Shaping a minibinder for a Streptomyces protease

The target is a putative Zn-dependent protease from Streptomyces, possibly a single domain of it. Its binding site is a mostly helical surface that mixes arginines and glutamates with tyrosines and a small nonpolar patch.

Target sequence: MPLTDTLARVDADLTAGRVPVARQRLRGLVSSFPNDLMLRRRLAEVYRLYGEPAEAGRWMYLERDRDTAEAAAFEATYRTAPQRMRALAWRGPESLAGTTFARE

Starting 84-residue minibinder: SDIDIFIVLKELWDLALGLAESEEAIIKADAVIREKMKEARKKNIDDLESIAKVLNSFVEDVKDLFSEESMEKIKKLVEESLNS

The predicted pose of the binder on its target:
Amino acid sequence: MPLTDTLARVDADLTAGRVPVARQRLRGLVSSFPNDLMLRRRLAEVYRLYGEPAEAGRWMYLERDRDTAEAAAFEATYRTAPQRMRALAWRGPESLAGTTFARE
Amino acid sequence: SDIDIFIVLKELWDLALGLAESEEAIIKADAVIREKMKEARKKNIDDLESIAKVLNSFVEDVKDLFSEESMEKIKKLVEESLNS
């Protein structure tokens, strides 16, 4: 299924109030495109709809435009550096955390 | 204990909803996991026995939503978390 069709289904699910279904469609897209920042941003917005600021913070943590309160919520939940590193590695952000040299 | 129940519940949230094969299973499993998160916050759960009870109650509450194969993966994550 094309990316644009799946995103249209995400929007339809959100309009219908099916937040968990929209989340799973977006999680699938992020799994398929782990370096797509706009998909991570969309997923963070879904976690905001859940009222889960720690997860929104998790998905935006490495971005310059992250929300300070959400970043703090993420750090309050993932209280150790190893826990935060594991949580961020699961997301598959572009290699800033692990392979920055290789990208430059 | 060294186990952080919120970390485990968030990992279970990711795993279980990724294994769900229908919108109904997604919605129901999501409701269950979010209720366990609410319980853990309200009771300030941090001891091994209480953590195990919450995680095993999650397994029991969702067992009919998933295939036997998927439930084996969910139970494995719970077991590994409790033994970490």

None of these binders has been made or tested; all structures and binding effects are predictions.

At the start, the binder's first helix sets W13 among target R23, Y47, Y50 and E52, and D14 against target R23, R27 and R58. Its second helix covers target P20 and V21. Each design mutates the parent, the best binder so far, and is compared with it.

1. I7Y + I26K is predicted to be severely damaging. In the parent, binder I7 rests against target Y78, and binder I26 against target P20, V21 and Q24. The mutant cannot be placed reliably, so its contacts are unknown. A charged lysine plausibly suits the nonpolar patch poorly, but either mutation could be responsible.

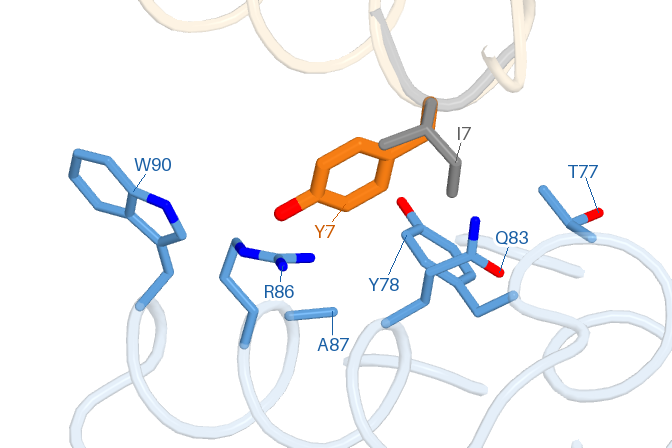
I7Y on the parent's pose near target T77, Y78 and Q83, with the old side chain gray, the new one orange and target residues blue. Dashes in these pictures mark polar contacts in a single prediction; the discussion ignores those that don't recur across predictions.

2. For E23Q + I26R + R41I, the prediction is severe damage, with no dependable binding mode. Glutamine lacks the charge that pairs binder E23 with target R18 and R25, while arginine brings a charge to the nonpolar patch. Binder R41 only grazes target E52 in this parent, so its replacement may matter less.

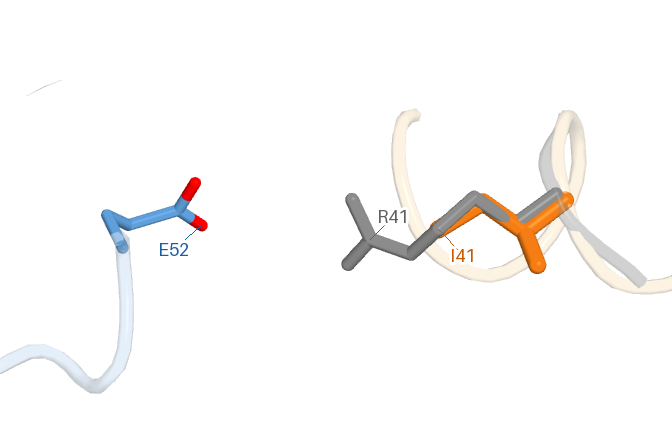
R41I overlaid on the parent's pose, beside target E52.

3. I7H + K10I + W13Y is predicted to be highly damaging. Binder H7 still meets target Y78, but binder I10 cannot form the lysine's salt bridges to target E52 and E55. Binder Y13 hydrogen-bonds to target R23 yet loses the tryptophan's contacts with target Y47, Y50 and E52. Salt bridges from binder D14 to target R23 and binder E23 to target R18 also vanish, so several losses probably add up.

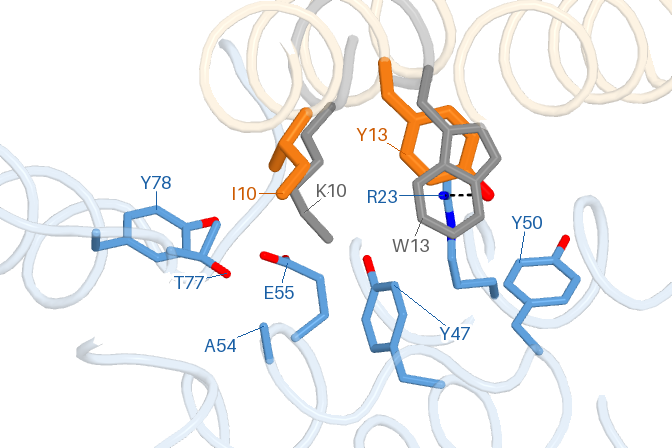
W13Y + K10I with target R23, Y47, Y50, E55 and Y78.

4. E23S alone is predicted to be severely damaging. Although binder E23 lies near the like-charged target D13, it bridges to target R18 and R25 and leans on target V21. With serine, no reliable complex emerges, suggesting that the glutamate's charge, reach or both help anchor the second helix.

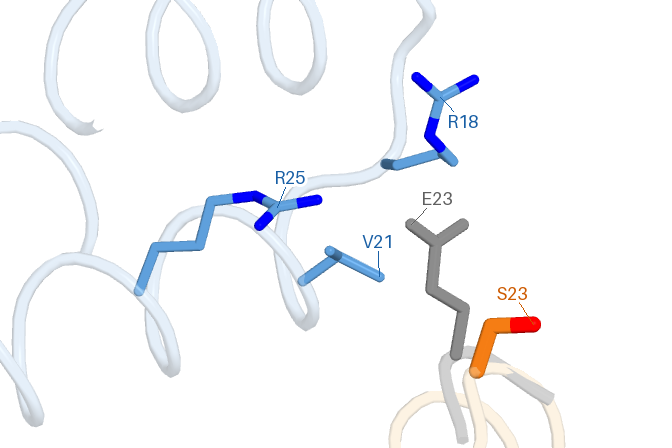
E23S on the parent's pose, facing target R18, V21 and R25.

5. Combining I7G + W13L + I26E is expected to be very damaging, and leaves the binder's placement uncertain. Glycine removes the side chain that meets target Y78, leucine offers less surface than tryptophan, and glutamate puts a charge by target P20 and V21. Any of these could contribute. The starting design remains the parent.

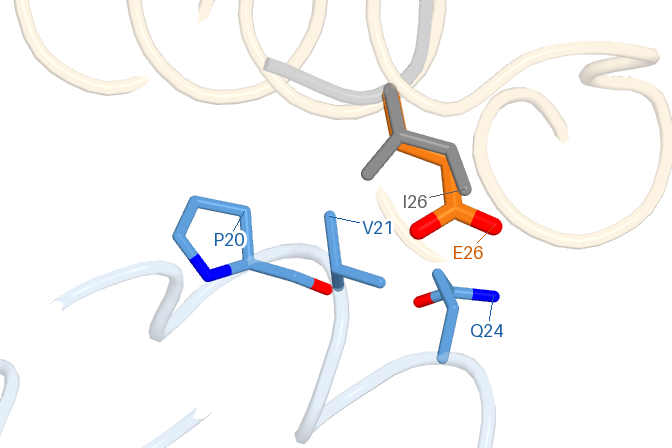
I26E on the parent's pose, with target P20, V21 and Q24.

6. F6E + M37L is predicted to be advantageous and becomes the parent. Binder F6 has no stable target contact, whereas E6 lies against target T77. Binder position 37 only brushes target E52 before and after, and binder K10 loses contact with target T77 and Y78. Glutamate may suit the interface rim better than phenylalanine, but the contacts do not clearly explain the gain.

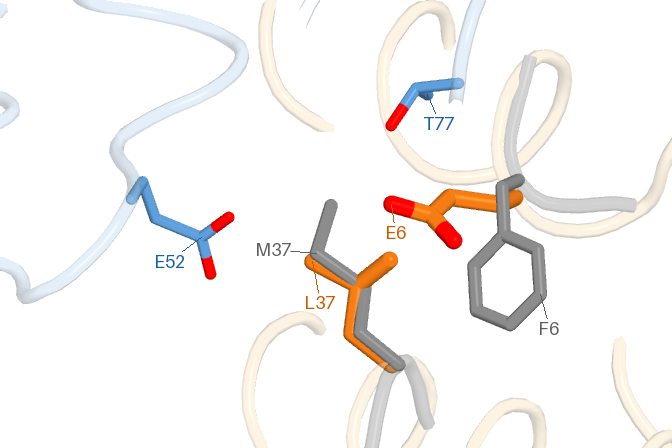
F6E + M37L with target E52 and T77.

7. G18R is predicted to be advantageous and is carried forward. The glycine hardly reaches target Q24 and P93. The arginine sits near the like-charged target R27, which loses its salt bridge to binder D14. Meanwhile, binder L17 gains contact with target R23, and binder A20 gains a backbone hydrogen bond to target Q24. These gains, or a steadier helix once glycine is replaced, may outweigh the repulsion.

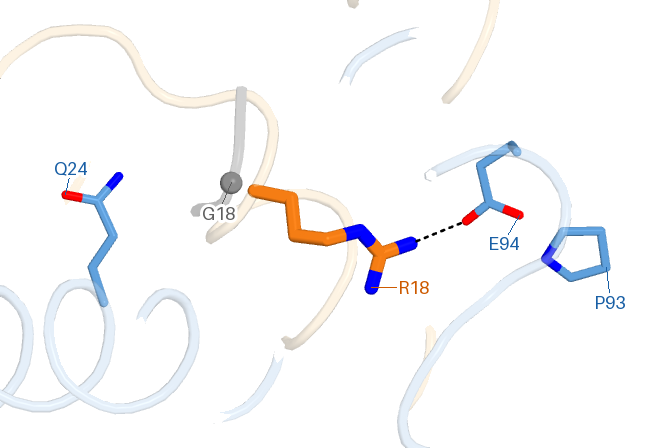
G18R near target Q24, P93 and E94.

8. D4N is predicted to be tolerated, with essentially no change. This binder loop residue trades a salt bridge with target R79 for a hydrogen bond to the backbone of target T77, while binder A20 loses its bond to target Q24. The exchange appears roughly even, and the parent is kept.

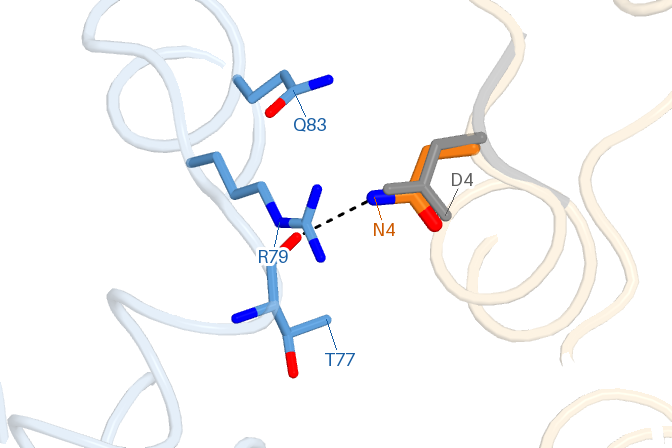
D4N with target T77, R79 and Q83.

9. D14M + E23V is predicted to be severely damaging and yields no trustworthy complex. In the parent, binder D14 pairs with target R23 and R58, and binder E23 lies against target V21. Removing both acids probably spoils the match to this arginine-rich surface.

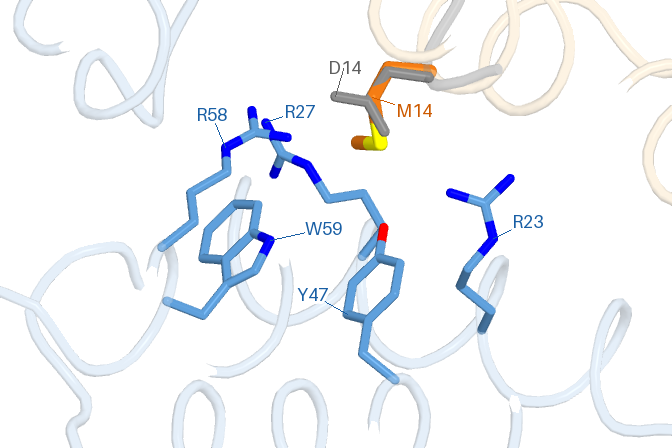
D14M on the parent's pose, among target R23, R27 and R58.

10. With E6L + I27R + R41K, the predicted effect is highly damaging. The binder adopts a different pose, in which its residue 27 leaves target V21 and just skims target R86. Binder position 6 loses target T77, and position 41 loses the salt bridge to target E52 that it makes in this parent. With the whole pose changed, no single mutation can be blamed.

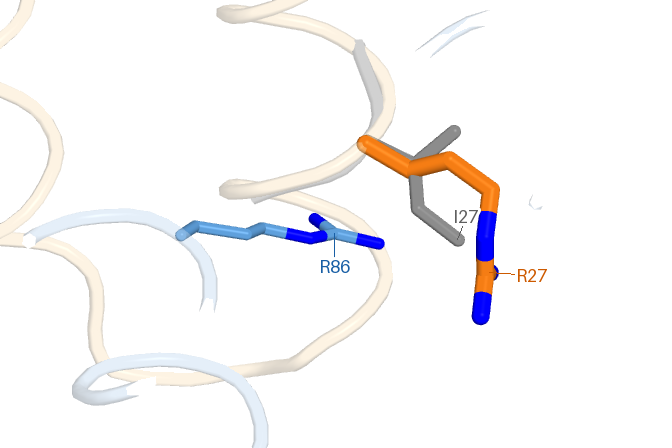
I27R near target R86, with the parent laid onto the new pose.

11. On its own, R41T is predicted to be severely damaging. Binder R41 forms a salt bridge with target E52, whereas the short, neutral threonine makes no lasting contact. That pairing therefore seems important in this parent, although it is marginal in the starting design.

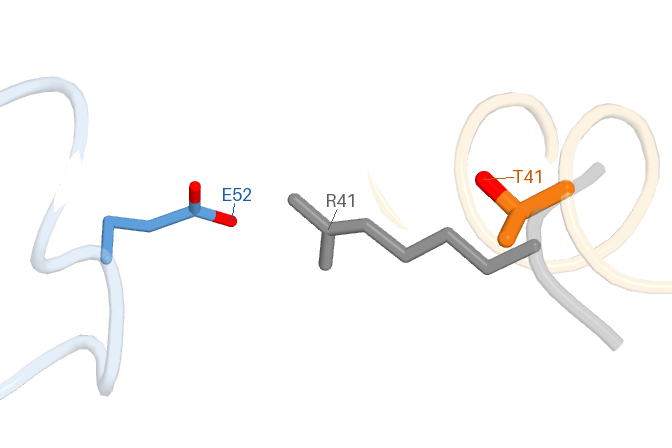
R41T beside target E52.

12. D4N + K10Y + L17G is predicted to be advantageous, giving a new parent. Binder Y10 replaces the lysine's salt bridges with a hydrogen bond to target E52, and lies against target E55 and Y78. Binder N4 bonds to the backbone of target T77. Binder G17 gives up most of the leucine's contact with target R23, Q24 and R27, perhaps making room for binder D14, which regains its bridge to target R27. Since D4N alone is neutral, the gain probably involves the other mutations, though neither is isolated.

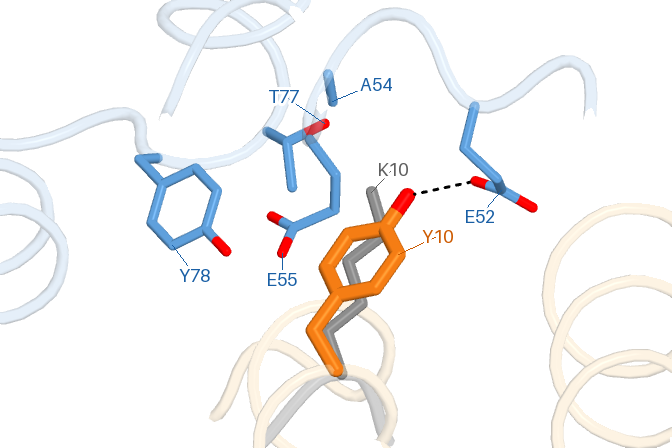
K10Y with target E52, E55 and Y78.

13. W13H + D30E is expected to be very damaging. Binder E30 preserves the aspartate's contacts with target P20 and Y50, including the hydrogen bond to Y50. Binder H13 hydrogen-bonds to target R23 but no longer reaches target Y47, Y50 or E52. The smaller ring is thus the likelier cause.

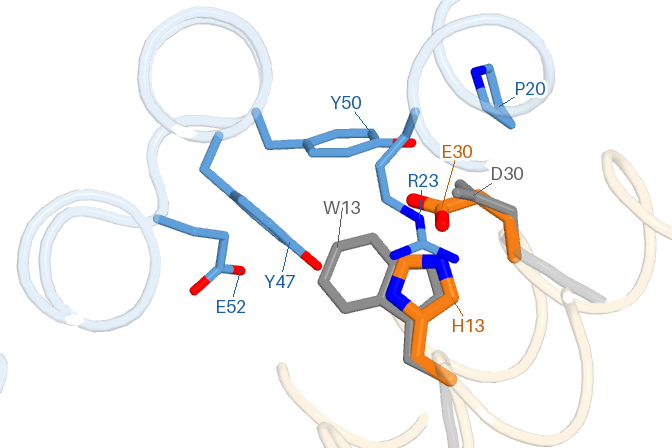
W13H + D30E with target P20, R23, Y47, Y50 and E52.

14. W13I is predicted to be damaging. Binder I13 keeps contact with target R23, adding a backbone hydrogen bond, but loses target Y47, Y50 and E52. Binder D14 also loses its bridge to target R58. New polar contacts from binder R34 to target Y50 and E52 may soften the loss. Hydrophobicity alone apparently cannot replace the broad indole ring.

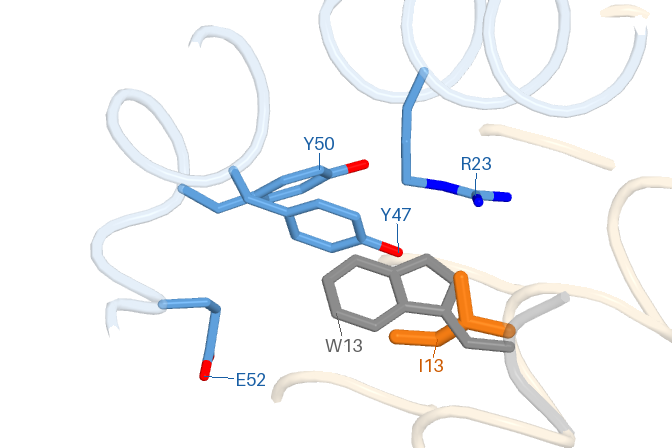
W13I among target R23, Y47, Y50 and E52.

15. N4D + E6F + G17L, which restores three starting residues, is predicted to be damaging. Binder L17 again meets target R23, Q24 and R27, but binder position 4 loses its hydrogen bond to target T77. Binder E23 also loses its bridge to target R25, and binder I27 its contact with target P20. Filling space at one position may come at the cost of fit elsewhere.

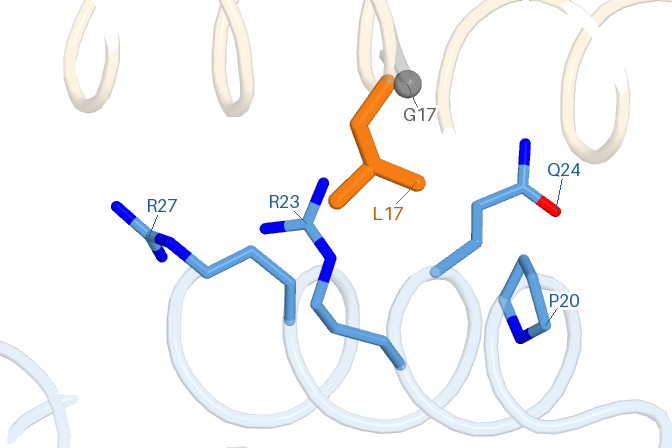
G17L with target P20, R23, Q24 and R27.

16. Severe damage is predicted for D14W + I26W, and no reliable placement is found. Binder D14 can no longer pair with target R23, R27 and R58. Tryptophan may also be too bulky where binder I26 fits against target P20, V21 and Q24.

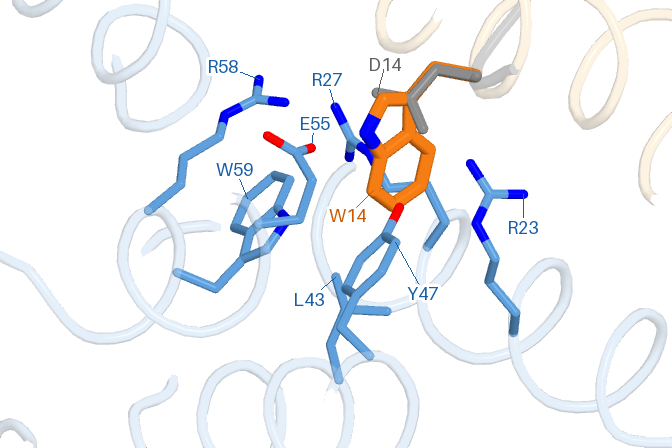
D14W on the parent's pose, near target R23, R27, Y47 and R58.

17. R18Y + E23R is predicted to be highly damaging, leaving the binding mode unresolved. Binder R18 only brushes target Q24 in the parent, whereas binder E23 bridges to target R25. Reversing that acid's charge is the more plausible cause, consistent with E23S.

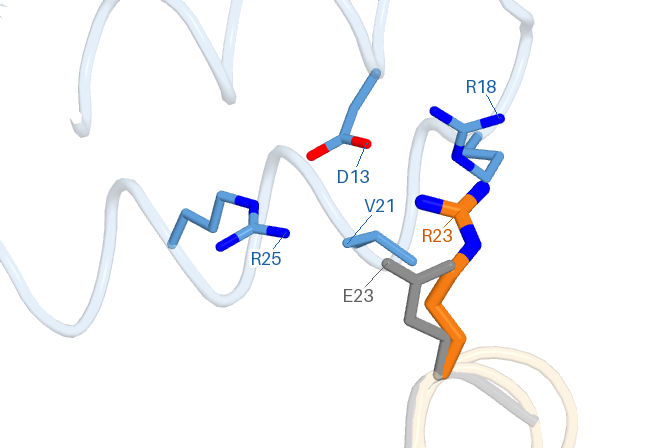
E23R on the parent's pose, with target D13, R18, V21 and R25.

18. Y10L + W13R is predicted to be severely damaging. Binder L10 keeps target E55 but loses target Y78 and the hydrogen bond to target E52. Binder R13 gains a salt bridge with target E52, yet loses target Y47 and Y50 and sits against the like-charged target R23. The new charge pair seemingly cannot make up for the lost aromatic contacts.

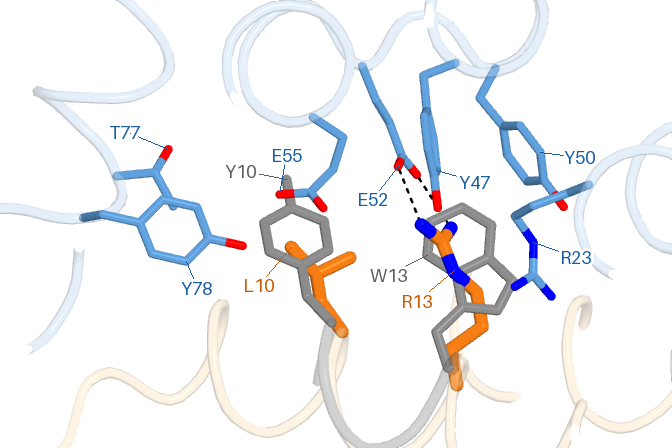
W13R + Y10L with target R23, Y47, Y50, E52, E55 and Y78.

The best binder is design 12, predicted to be far better than the start. It carries D4N + F6E + K10Y + L17G + G18R + M37L.

Final sequence: SDINIEIVLYELWDLAGRLAESEEAIIKADAVIREKLKEARKKNIDDLESIAKVLNSFVEDVKDLFSEESMEKIKKLVEESLNS

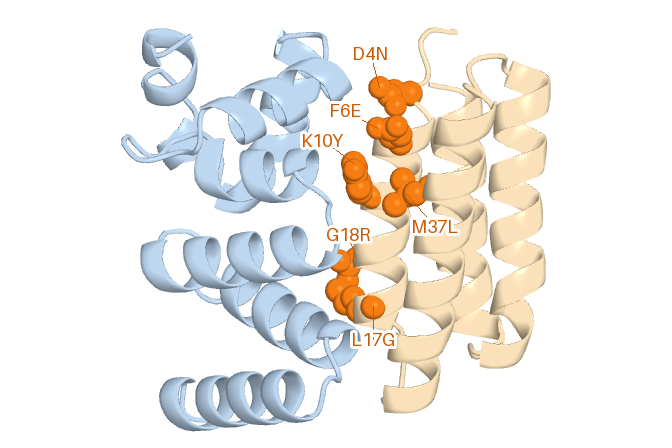
The final complex, with the target pale blue, the binder pale orange and side chains that differ from the start as orange spheres.

Against this target, the predictions favor a large aromatic residue flanked by well-placed charges. Binder position 13 prefers tryptophan, which spans target R23, Y47, Y50 and E52 as no modelled replacement does. Acids suit binder position 14, facing target R23, R27 and R58, and position 23, facing target R25. Arginine suits binder position 41, opposite target E52. Single mutations support W13, E23 and R41, whereas the case for D14 rests on combinations.

Around this core, the favored binder keeps I26 and I27 on target P20 and V21, D30 and R34 at target Y50, and I7 and Y10 against target Y78. Predicted gains come with binder R18 alone, E6 together with L37, and N4 together with Y10 and G17. The predictions argue against shrinking binder W13, removing the acids at 14 and 23 or shortening R41. Less directly, they also disfavor charged or very bulky side chains facing the target's nonpolar patch.